Substitutions in an antibody Fv against an archaeal PIN domain protein

The binder covers a mostly helical surface of an archaeal PIN domain-containing protein. One part, near the N-terminus, presents aromatic and aliphatic side chains, while the other is a helix rich in glutamate and aspartate. Every structure and every change in binding described here comes from a computer prediction, and none is measured.

Target sequence: MRYLIDTYALIEWYEHGSEEYKPYLQEMQASGGYVTQLTLLELYYLVHSRFGMEKAEQVYEEVNDCFEAVGLDDELIKKTGEFKSYLLKSKKRMSYIDCVNYVAAKHLGVKLLTGDDDFKGMENVEFVK

Starting Fv: VH: EVKLLESGPGLVAPSESLSITCTISGFSKKPKIHSWIRQPPGKGLEWLGVIYSRGRTLFNSLFKSRLSITRDNSKSQVFLEMDSLQTDDTAMYYCAKNEFLGVLGYWGQGTSVTVSS VL: EIVMTQSPKFMSTSIGDRVNITCKATQNVGQNLTWYQQKPGQSPQALIFLVTDRLTGVPARFTGSGSGTDFTLTINNVKSEDLADYFCLQSNDVQYTFGSGTKLEIK

Predicted starting complex, target first:
Amino acid sequence: MRYLIDTYALIEWYEHGSEEYKPYLQEMQASGGYVTQLTLLELYYLVHSRFGMEKAEQVYEEVNDCFEAVGLDDELIKKTGEFKSYLLKSKKRMSYIDCVNYVAAKHLGVKLLTGDDDFKGMENVEFVK
Amino acid sequence: EVKLLESGPGLVAPSESLSITCTISGFSKKPKIHSWIRQPPGKGLEWLGVIYSRGRTLFNSLFKSRLSITRDNSKSQVFLEMDSLQTDDTAMYYCAKNEFLGVLGYWGQGTSVTVSS
Amino acid sequence: EIVMTQSPKFMSTSIGDRVNITCKATQNVGQNLTWYQQKPGQSPQALIFLVTDRLTGVPARFTGSGSGTDFTLTINNVKSEDLADYFCLQSNDVQYTFGSGTKLEIK
């Protein structure tokens, strides 16, 4: 099964070696996975700010090589904007990056793999914590 | 499937330079991440350095002053250069492809380099 | 530089035995530890990454354990084809380092 992954999943693999996340990495070895360019931006910032440029470059190159990077096209932008507008009715606060990841996963026909509590109970989410 | 093939000089005189070519073949034309590793006869493995997809490099600090790693993406080739060879630089030299989490998932068959008068 | 030291350096065992090979790091490498097998005359091959995760095709008799600075590769029910050199590799630091190596022989 293929997933779209977010920064939470990447941190679990790189920093924590999480037992809960290992089965998903095994699955994606055979079928691959997706990562949005906004997740790549967030990851680069987090790694650079904590560990410096050399480590950020290494991690960026590895993730960009192993996963299919998903960019923002017109359809994804508009669908994400619509989704974020609907969140006003539920008073749920989600970042632009989280909204892009959620909408991108649905657009690609895959589940979002994350342990971010903002996604708990949401449709089309493989919630792992 | 990605395949890697090293090509080197075989025999090099002391104080001379080493040049090895790694030729990469497979279905993807997208540049990948590659490491160089060596293994002296009967001994362990030594990681020499890495070149990233866009040409940025990082070297093992023990060898940094003598190493250069470059690539020609139009030919799907990666190159290792090493200066000032001595007899203890005699080794099997491997290129490899880096995978997620720093796993060296694909290795070439290696090329033997002997440093001798 | 992070130094990775393996024990034993050399081991002779019998078919059916259980073998433990250890790898000790001079600094915490978290879970960023991969085990490699190198059969005679061959290039190394990855066996286990993230301390415990077997690569596709690796028999279940190979298991990995540990964390931080201390790691173990266990080979249960050793077979003749397990004759090889074994190496750990840390990839926590930007500069990778291999372990000193363990030569496994079969009696």
């Amino acid at each position: 099964m293929r997933y779209l992954i977010d920064t939470y999943a990447l941190i679990e693999w790189y920093e924590h070696g999480s037992e809960e996340y290992k089965p998903y990495l095994q699955e994606m070895q055979a079928s691959g996975g997706y990562v949005t360019q906004l997740t790549l931006l967030e990851l680069y910032y987090l790694v650079h700010s904590r560990f410096g440029m050399e480590k950020a470059e290494q991690v960026y190159e590895e993730v960009n090589d192993c996963f299919e990077a998903v960019g923002l096209d017109d359809e994804l932008i508009k669908k994400t904007g619509e989704f974020k507008s609907y969140l006003l009715k539920s008073k749920k606060r989600m970042s632009y990056i989280d909204c892009v990841n959620y909408v991108a996963a649905k657009h690609l026909g895959v589940k979002l793999l994350t342990g971010d509590d903002d996604f708990k109970g949401m449709e089309n989410v493989e919630f792992v914590k | 499937e990605v395949k890697l093939l090293e090509s080197g000089p075989g025999l090099v005189a002391p104080s001379e330079s080493l040049s090895i070519t790694c030729t990469i073949s497979g279905f993807s034309k997208k540049p990948k991440i590659h490491s160089w590793i060596r293994q002296p006869p009967g001994k362990g493995l030594e990681w020499l350095g890495v070149i990233y997809s866009r040409g940025r490099t990082l070297f093992n600090s023990l060898f940094k002053s003598r190493l250069s790693i470059t690539r020609d993406n139009s030919k799907s080739q990666v190159f290792l250069e090493m200066d000032s060879l001595q007899t203890d630089d005699t080794a099997m030299y491997y290129c490899a492809k880096n995978e997620f989490l720093g796993v060296l998932g694909y290795w070439g068959q290696g090329t033997s380099v002997t440093v001798s008068s | 530089e992070i130094v990775m030291t393996q024990s034993p350096k050399f081991m002779s065992t019998s078919i059916g035995d259980r073998v433990n090979i250890t790898c000790k790091a001079t600094q915490n490498v978290g879970q960023n530890l991969t085990w490699y097998q190198q059969k005679p005359g061959q290039s190394p091959q990855a066996l286990i990454f993230l301390v415990t995760d077997r690569l596709t095709g690796v028999p279940a008799r190979f298991t990995g354990s540990g964390s931080g600075t201390d790691f173990t590769l266990t080979i249960n029910n050793v077979k003749s084809e397990d004759l090889a050199d074994y190496f750990c590799l840390q990839s926590n630091d930007v500069q990778y380092t291999f372990g000193s190596g363990t030569k496994l022989e079969i009696k």

H: and L: mark the binder's heavy and light chains, each numbered sequentially rather than by an antibody scheme, and unprefixed residues belong to the target. Each candidate makes one substitution in the template, which is the best design so far.

The first candidate changes R to K at position H:56, in CDR-H2, and predicted affinity holds steady. Arginine forms a salt bridge with E54 and lies against E57, whereas lysine pairs with E57 instead. Either positive side chain seems able to find a partner on this acidic helix. The template keeps arginine.

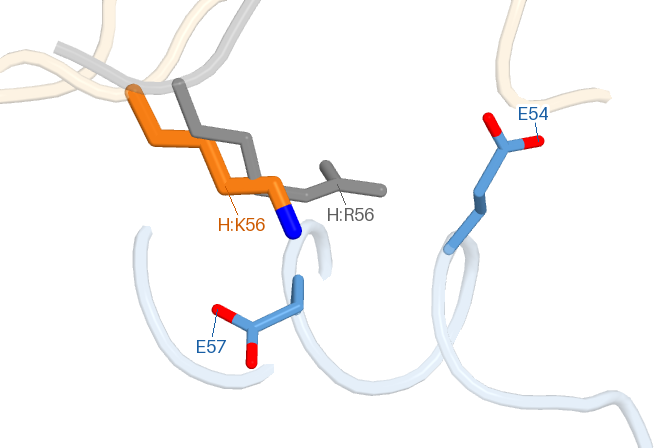
R to K at H:56 beside E54 and E57, with the old side chain gray, the new one orange and target residues blue. In every panel, a dashed line is a polar contact in that particular model; some don't hold up in repeat predictions, and the text doesn't count them.

With L to D at position L:55, in CDR-L2, predicted binding is much the same. Neither side chain makes a lasting contact with the target, so the new charge has little to act on. Leucine stays.

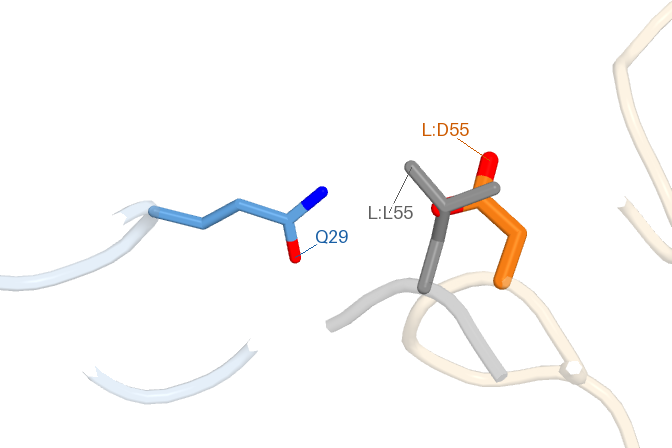
L to D at L:55, shown with Q29.

The candidate with V to H at position L:94, in CDR-L3, is predicted to bind worse. Valine nestles against E54, K55 and Q58. Histidine preserves the backbone hydrogen bond to Q58 but fits against only E54, although L:Y96 now touches Q58. A compact, branched side chain probably suits this spot better than a polar ring, and valine is retained.

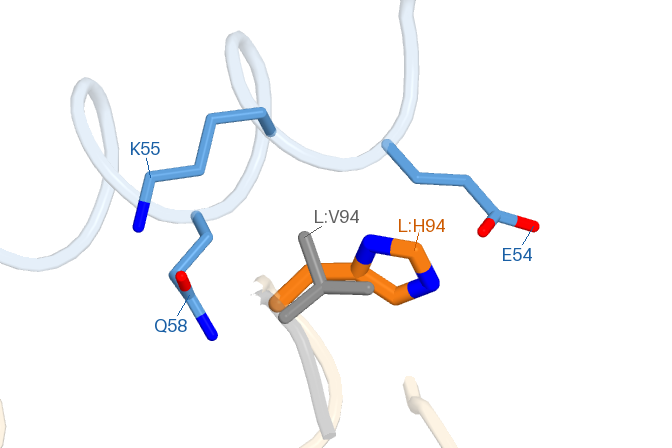
V to H at L:94, shown with E54, K55 and Q58.

Changing I to L at position H:33, in CDR-H1, makes predicted affinity rise. Isoleucine touches E61 and E62, and leucine only E62. Nearby, H:Y52 gains contact with E62 and H:S53 hydrogen bonds to D65 through both backbone and side chain, while the H:K97 salt bridge to D65 and the L:Y96 hydrogen bond to E62 disappear. Any benefit may come from this rearrangement more than from leucine's own contacts. This candidate becomes the template.

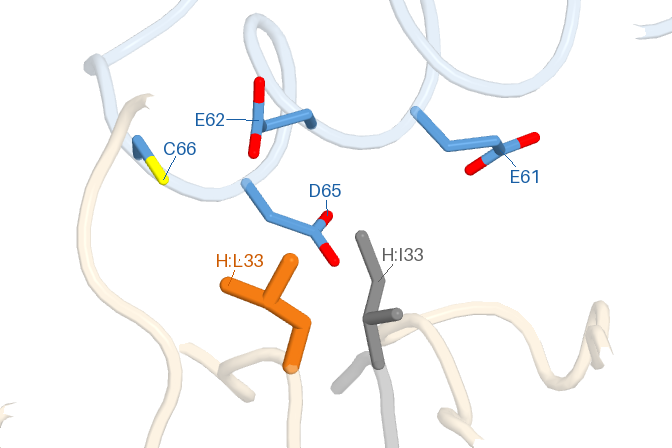
I to L at H:33, shown with E61, E62, D65 and C66.

Next comes L to F at position H:58, in CDR-H2, and predicted binding is stronger. Leucine reaches only Q58, whereas phenylalanine spans E54, E57 and Q58. Even charged and polar side chains have hydrocarbon stems, and a broad ring plausibly covers these better. H:Y52 also gains contact with D65, though a few contacts vanish, including that of H:L33 with E62. Phenylalanine joins the template.

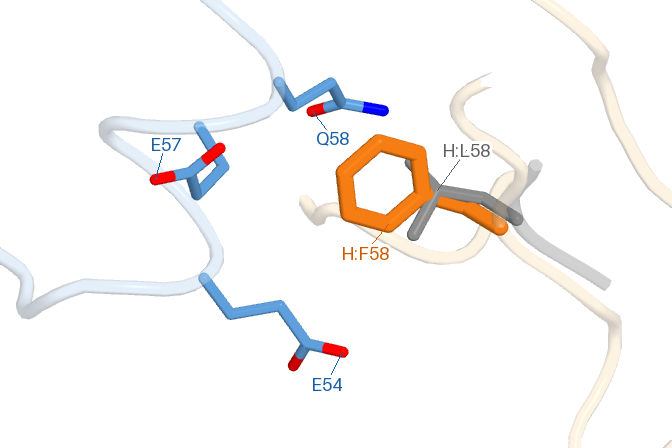
L to F at H:58, shown with E54, E57 and Q58.

Substituting D to H at position L:93, in CDR-L3, leaves predicted affinity essentially unchanged. Both residues only graze K55 and Q58, so the aspartate's charge appears to contribute little despite the nearby lysine. The template stands.

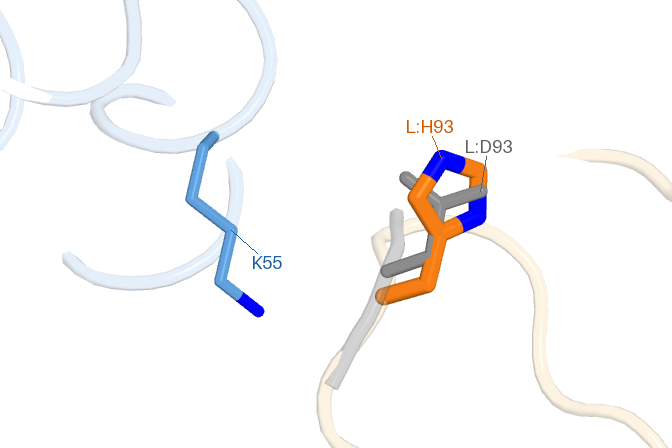
D to H at L:93, shown with K55.

The candidate with D to Y at position L:53, in CDR-L2, is predicted to bind about as well as the template. Aspartate rests against K22 and forms a salt bridge with it. Tyrosine gives up that bridge, leans on E19 and K22, and hydrogen bonds to the backbone of G17, S18 and E19, while L:T52 adds a hydrogen bond to E19. The extra contacts bring no net gain, and aspartate remains.

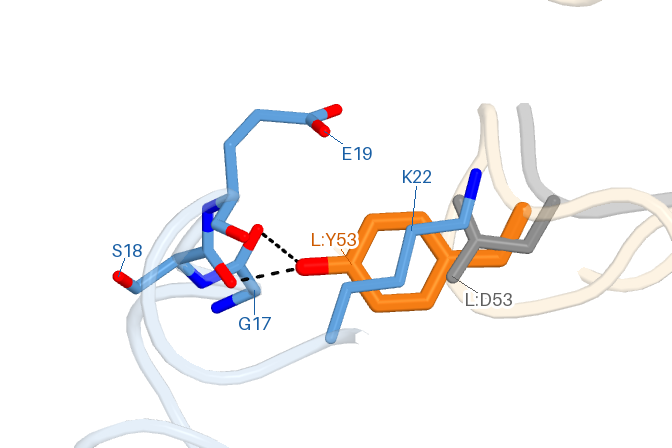
D to Y at L:53, shown with G17, S18, E19 and K22.

For F to W at position H:58, predicted binding is again comparable. Tryptophan keeps phenylalanine's contacts with E54, E57 and Q58, extends to E61 and adds a hydrogen bond to E54. A single ring may already supply most of what this site rewards, so the template keeps phenylalanine.

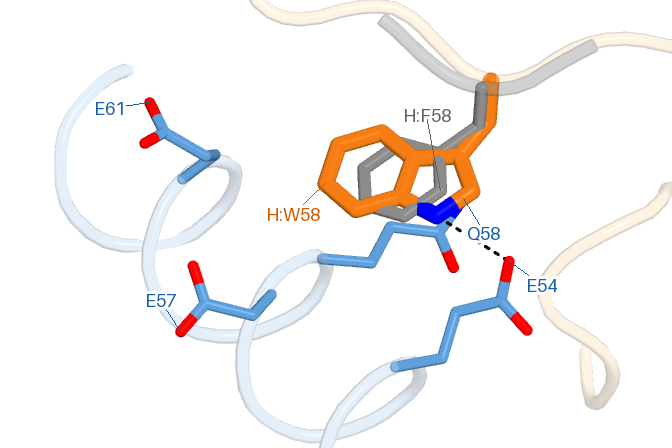
F to W at H:58, shown with E54, E57, Q58 and E61.

With F to R at position H:100, in CDR-H3, predicted affinity falls. Phenylalanine sits among W13, Y14, L25, M28, E62, C66 and F67, a largely hydrophobic pocket. Of these, arginine keeps only W13, and it hydrogen bonds to that residue's backbone and to Q29. The backbone hydrogen bond from H:G102 to E62 is also lost. The new polar contacts apparently cannot replace a buried ring, and the substitution is dropped.

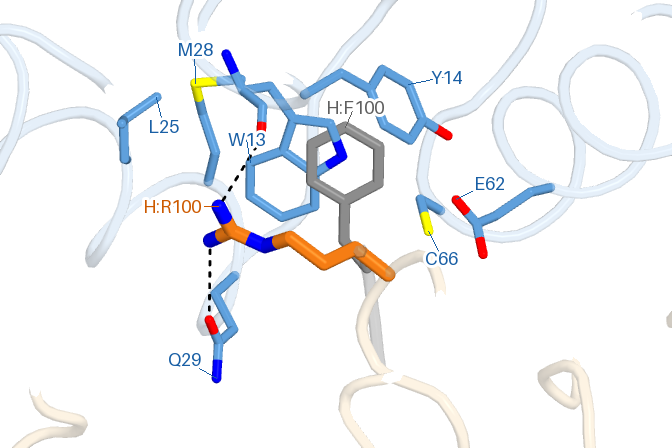
F to R at H:100, shown with W13, Y14, L25, M28, Q29, E62 and C66.

The candidate with L to I at position H:33 restores the starting residue and is predicted to bind better. In the current template leucine touches D65 and C66, while isoleucine touches E62 and D65. The opposite substitution was favored before H:F58 arrived, so the preference may depend on that neighbor, or it may reflect variation between predictions. The contacts do not settle which. Isoleucine is carried forward.

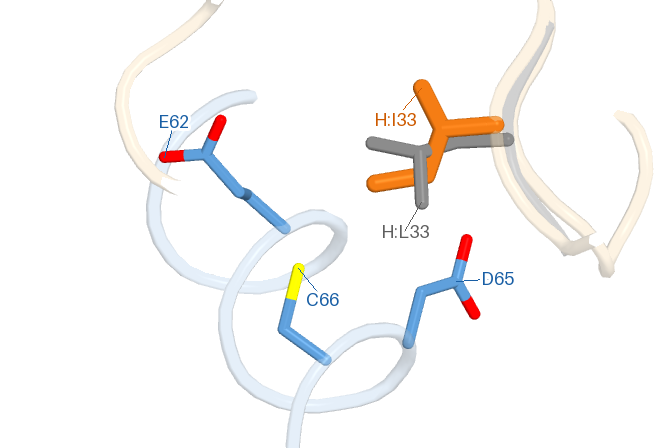
L to I at H:33, shown with E62, D65 and C66.

After N to F at position H:98, in CDR-H3, predicted binding is far weaker. Neither residue has a stable target contact, so the effect is presumably indirect. H:F100 loses Y14, H:I33 loses E62 and H:Y52 loses Q58, while H:L101 gains E62 and C66. A bulky ring near the base of the loop may disturb how CDR-H3 and its neighbors sit. Asparagine stays.

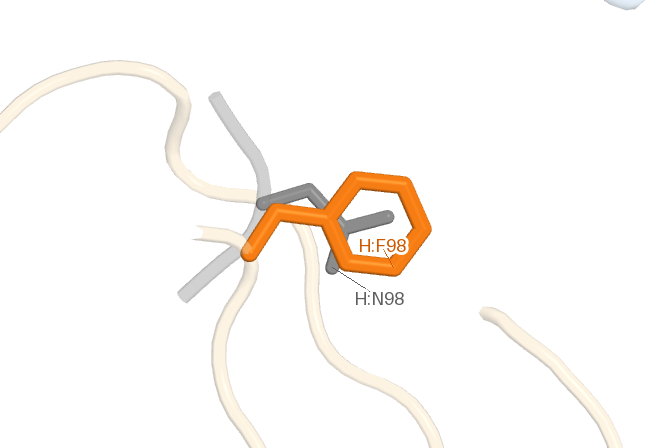
N to F at H:98, with no target residue near enough to draw.

Changing D to L at position L:53 makes no appreciable difference to predicted affinity. Leucine cannot form the salt bridge but lies against K22 and Q26, and L:Q31 picks up a hydrogen bond to K22. With acidic, aromatic and aliphatic residues faring alike, this position looks tolerant. The template is unchanged.

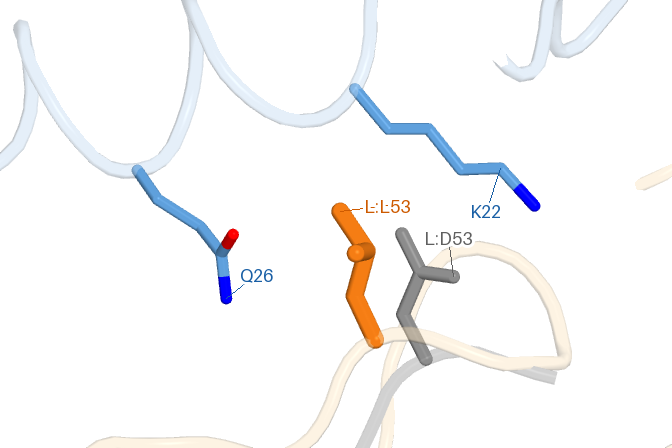
D to L at L:53, shown with K22 and Q26.

When F to R at position H:100 is tried on the template that now has H:I33, predicted affinity falls sharply. Arginine again holds on to W13 alone, giving up Y14, L25, E62, C66 and F67. H:L101 also leaves W13, and both H:L101 and H:G102 lose their backbone hydrogen bonds to E62. The ring seems to both fill the pocket and position the loop, and it is kept.

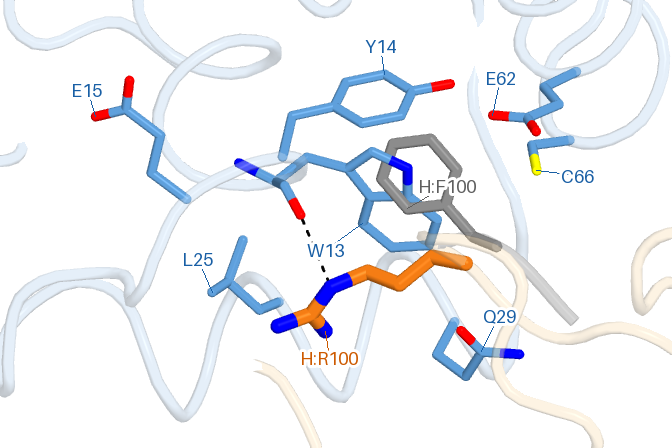
F to R at H:100, shown with W13, Y14, L25, E62, C66 and F67's neighbors E15 and Q29.

With K to R at position H:29, in CDR-H1, predicted binding stays level. Lysine has no persistent contact, and arginine reaches the backbone of S31 with a hydrogen bond. That one peripheral bond apparently adds little, so lysine remains.

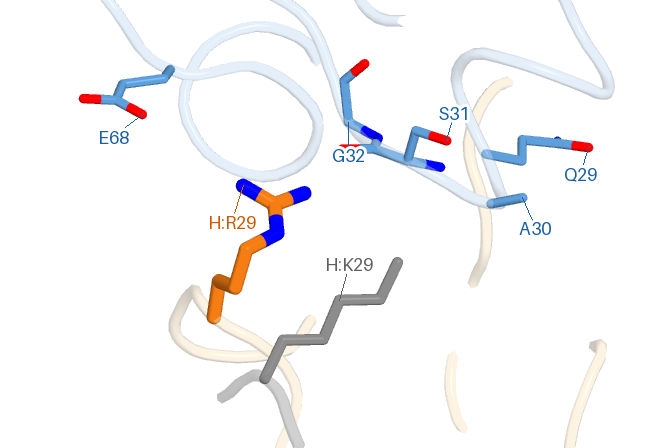
K to R at H:29, shown with Q29, A30, S31, G32 and E68.

The best design overall is the template left after isoleucine returns to H:33. It differs from the start only by L to F at position H:58, yet it is predicted to bind far better, and its interface is modelled with confidence.

Final Fv: VH: EVKLLESGPGLVAPSESLSITCTISGFSKKPKIHSWIRQPPGKGLEWLGVIYSRGRTFFNSLFKSRLSITRDNSKSQVFLEMDSLQTDDTAMYYCAKNEFLGVLGYWGQGTSVTVSS VL: EIVMTQSPKFMSTSIGDRVNITCKATQNVGQNLTWYQQKPGQSPQALIFLVTDRLTGVPARFTGSGSGTDFTLTINNVKSEDLADYFCLQSNDVQYTFGSGTKLEIK

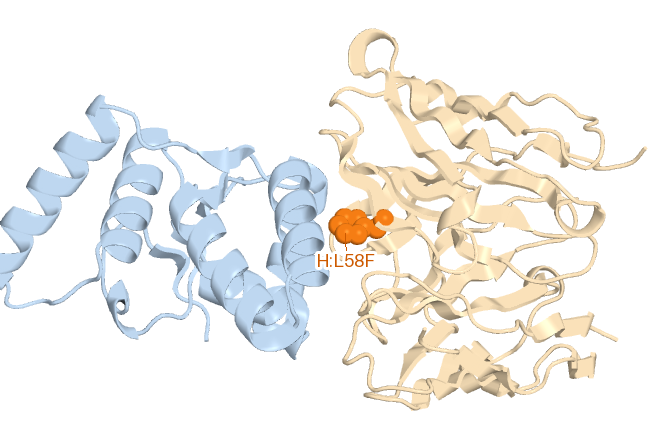
The final complex, with the target pale blue, the binder pale orange and the side chain that differs from the start as orange spheres.

The predictions favor a binder that grips both parts of this surface. In the hydrophobic pocket, they favor phenylalanine at H:100 against W13, Y14, L25, C66 and F67, with H:L101 beside it and the loop backbone hydrogen bonded to E62. On the acidic helix, they favor an aromatic ring at H:58 across E54, E57 and Q58, compact valine at L:94 and an aliphatic residue at H:33, with isoleucine preferred alongside H:F58. H:Y52, H:S53 and H:R54 also engage E61 or D65 in the model, though they are never varied.

The substitutions tried at H:29, H:56, L:53, L:55 and L:93 change little, even when they add hydrogen bonds. The ones to avoid, according to the predictions, are arginine in the H:100 pocket, histidine at L:94 and a bulky ring at H:98, which appears to matter without steadily touching the target.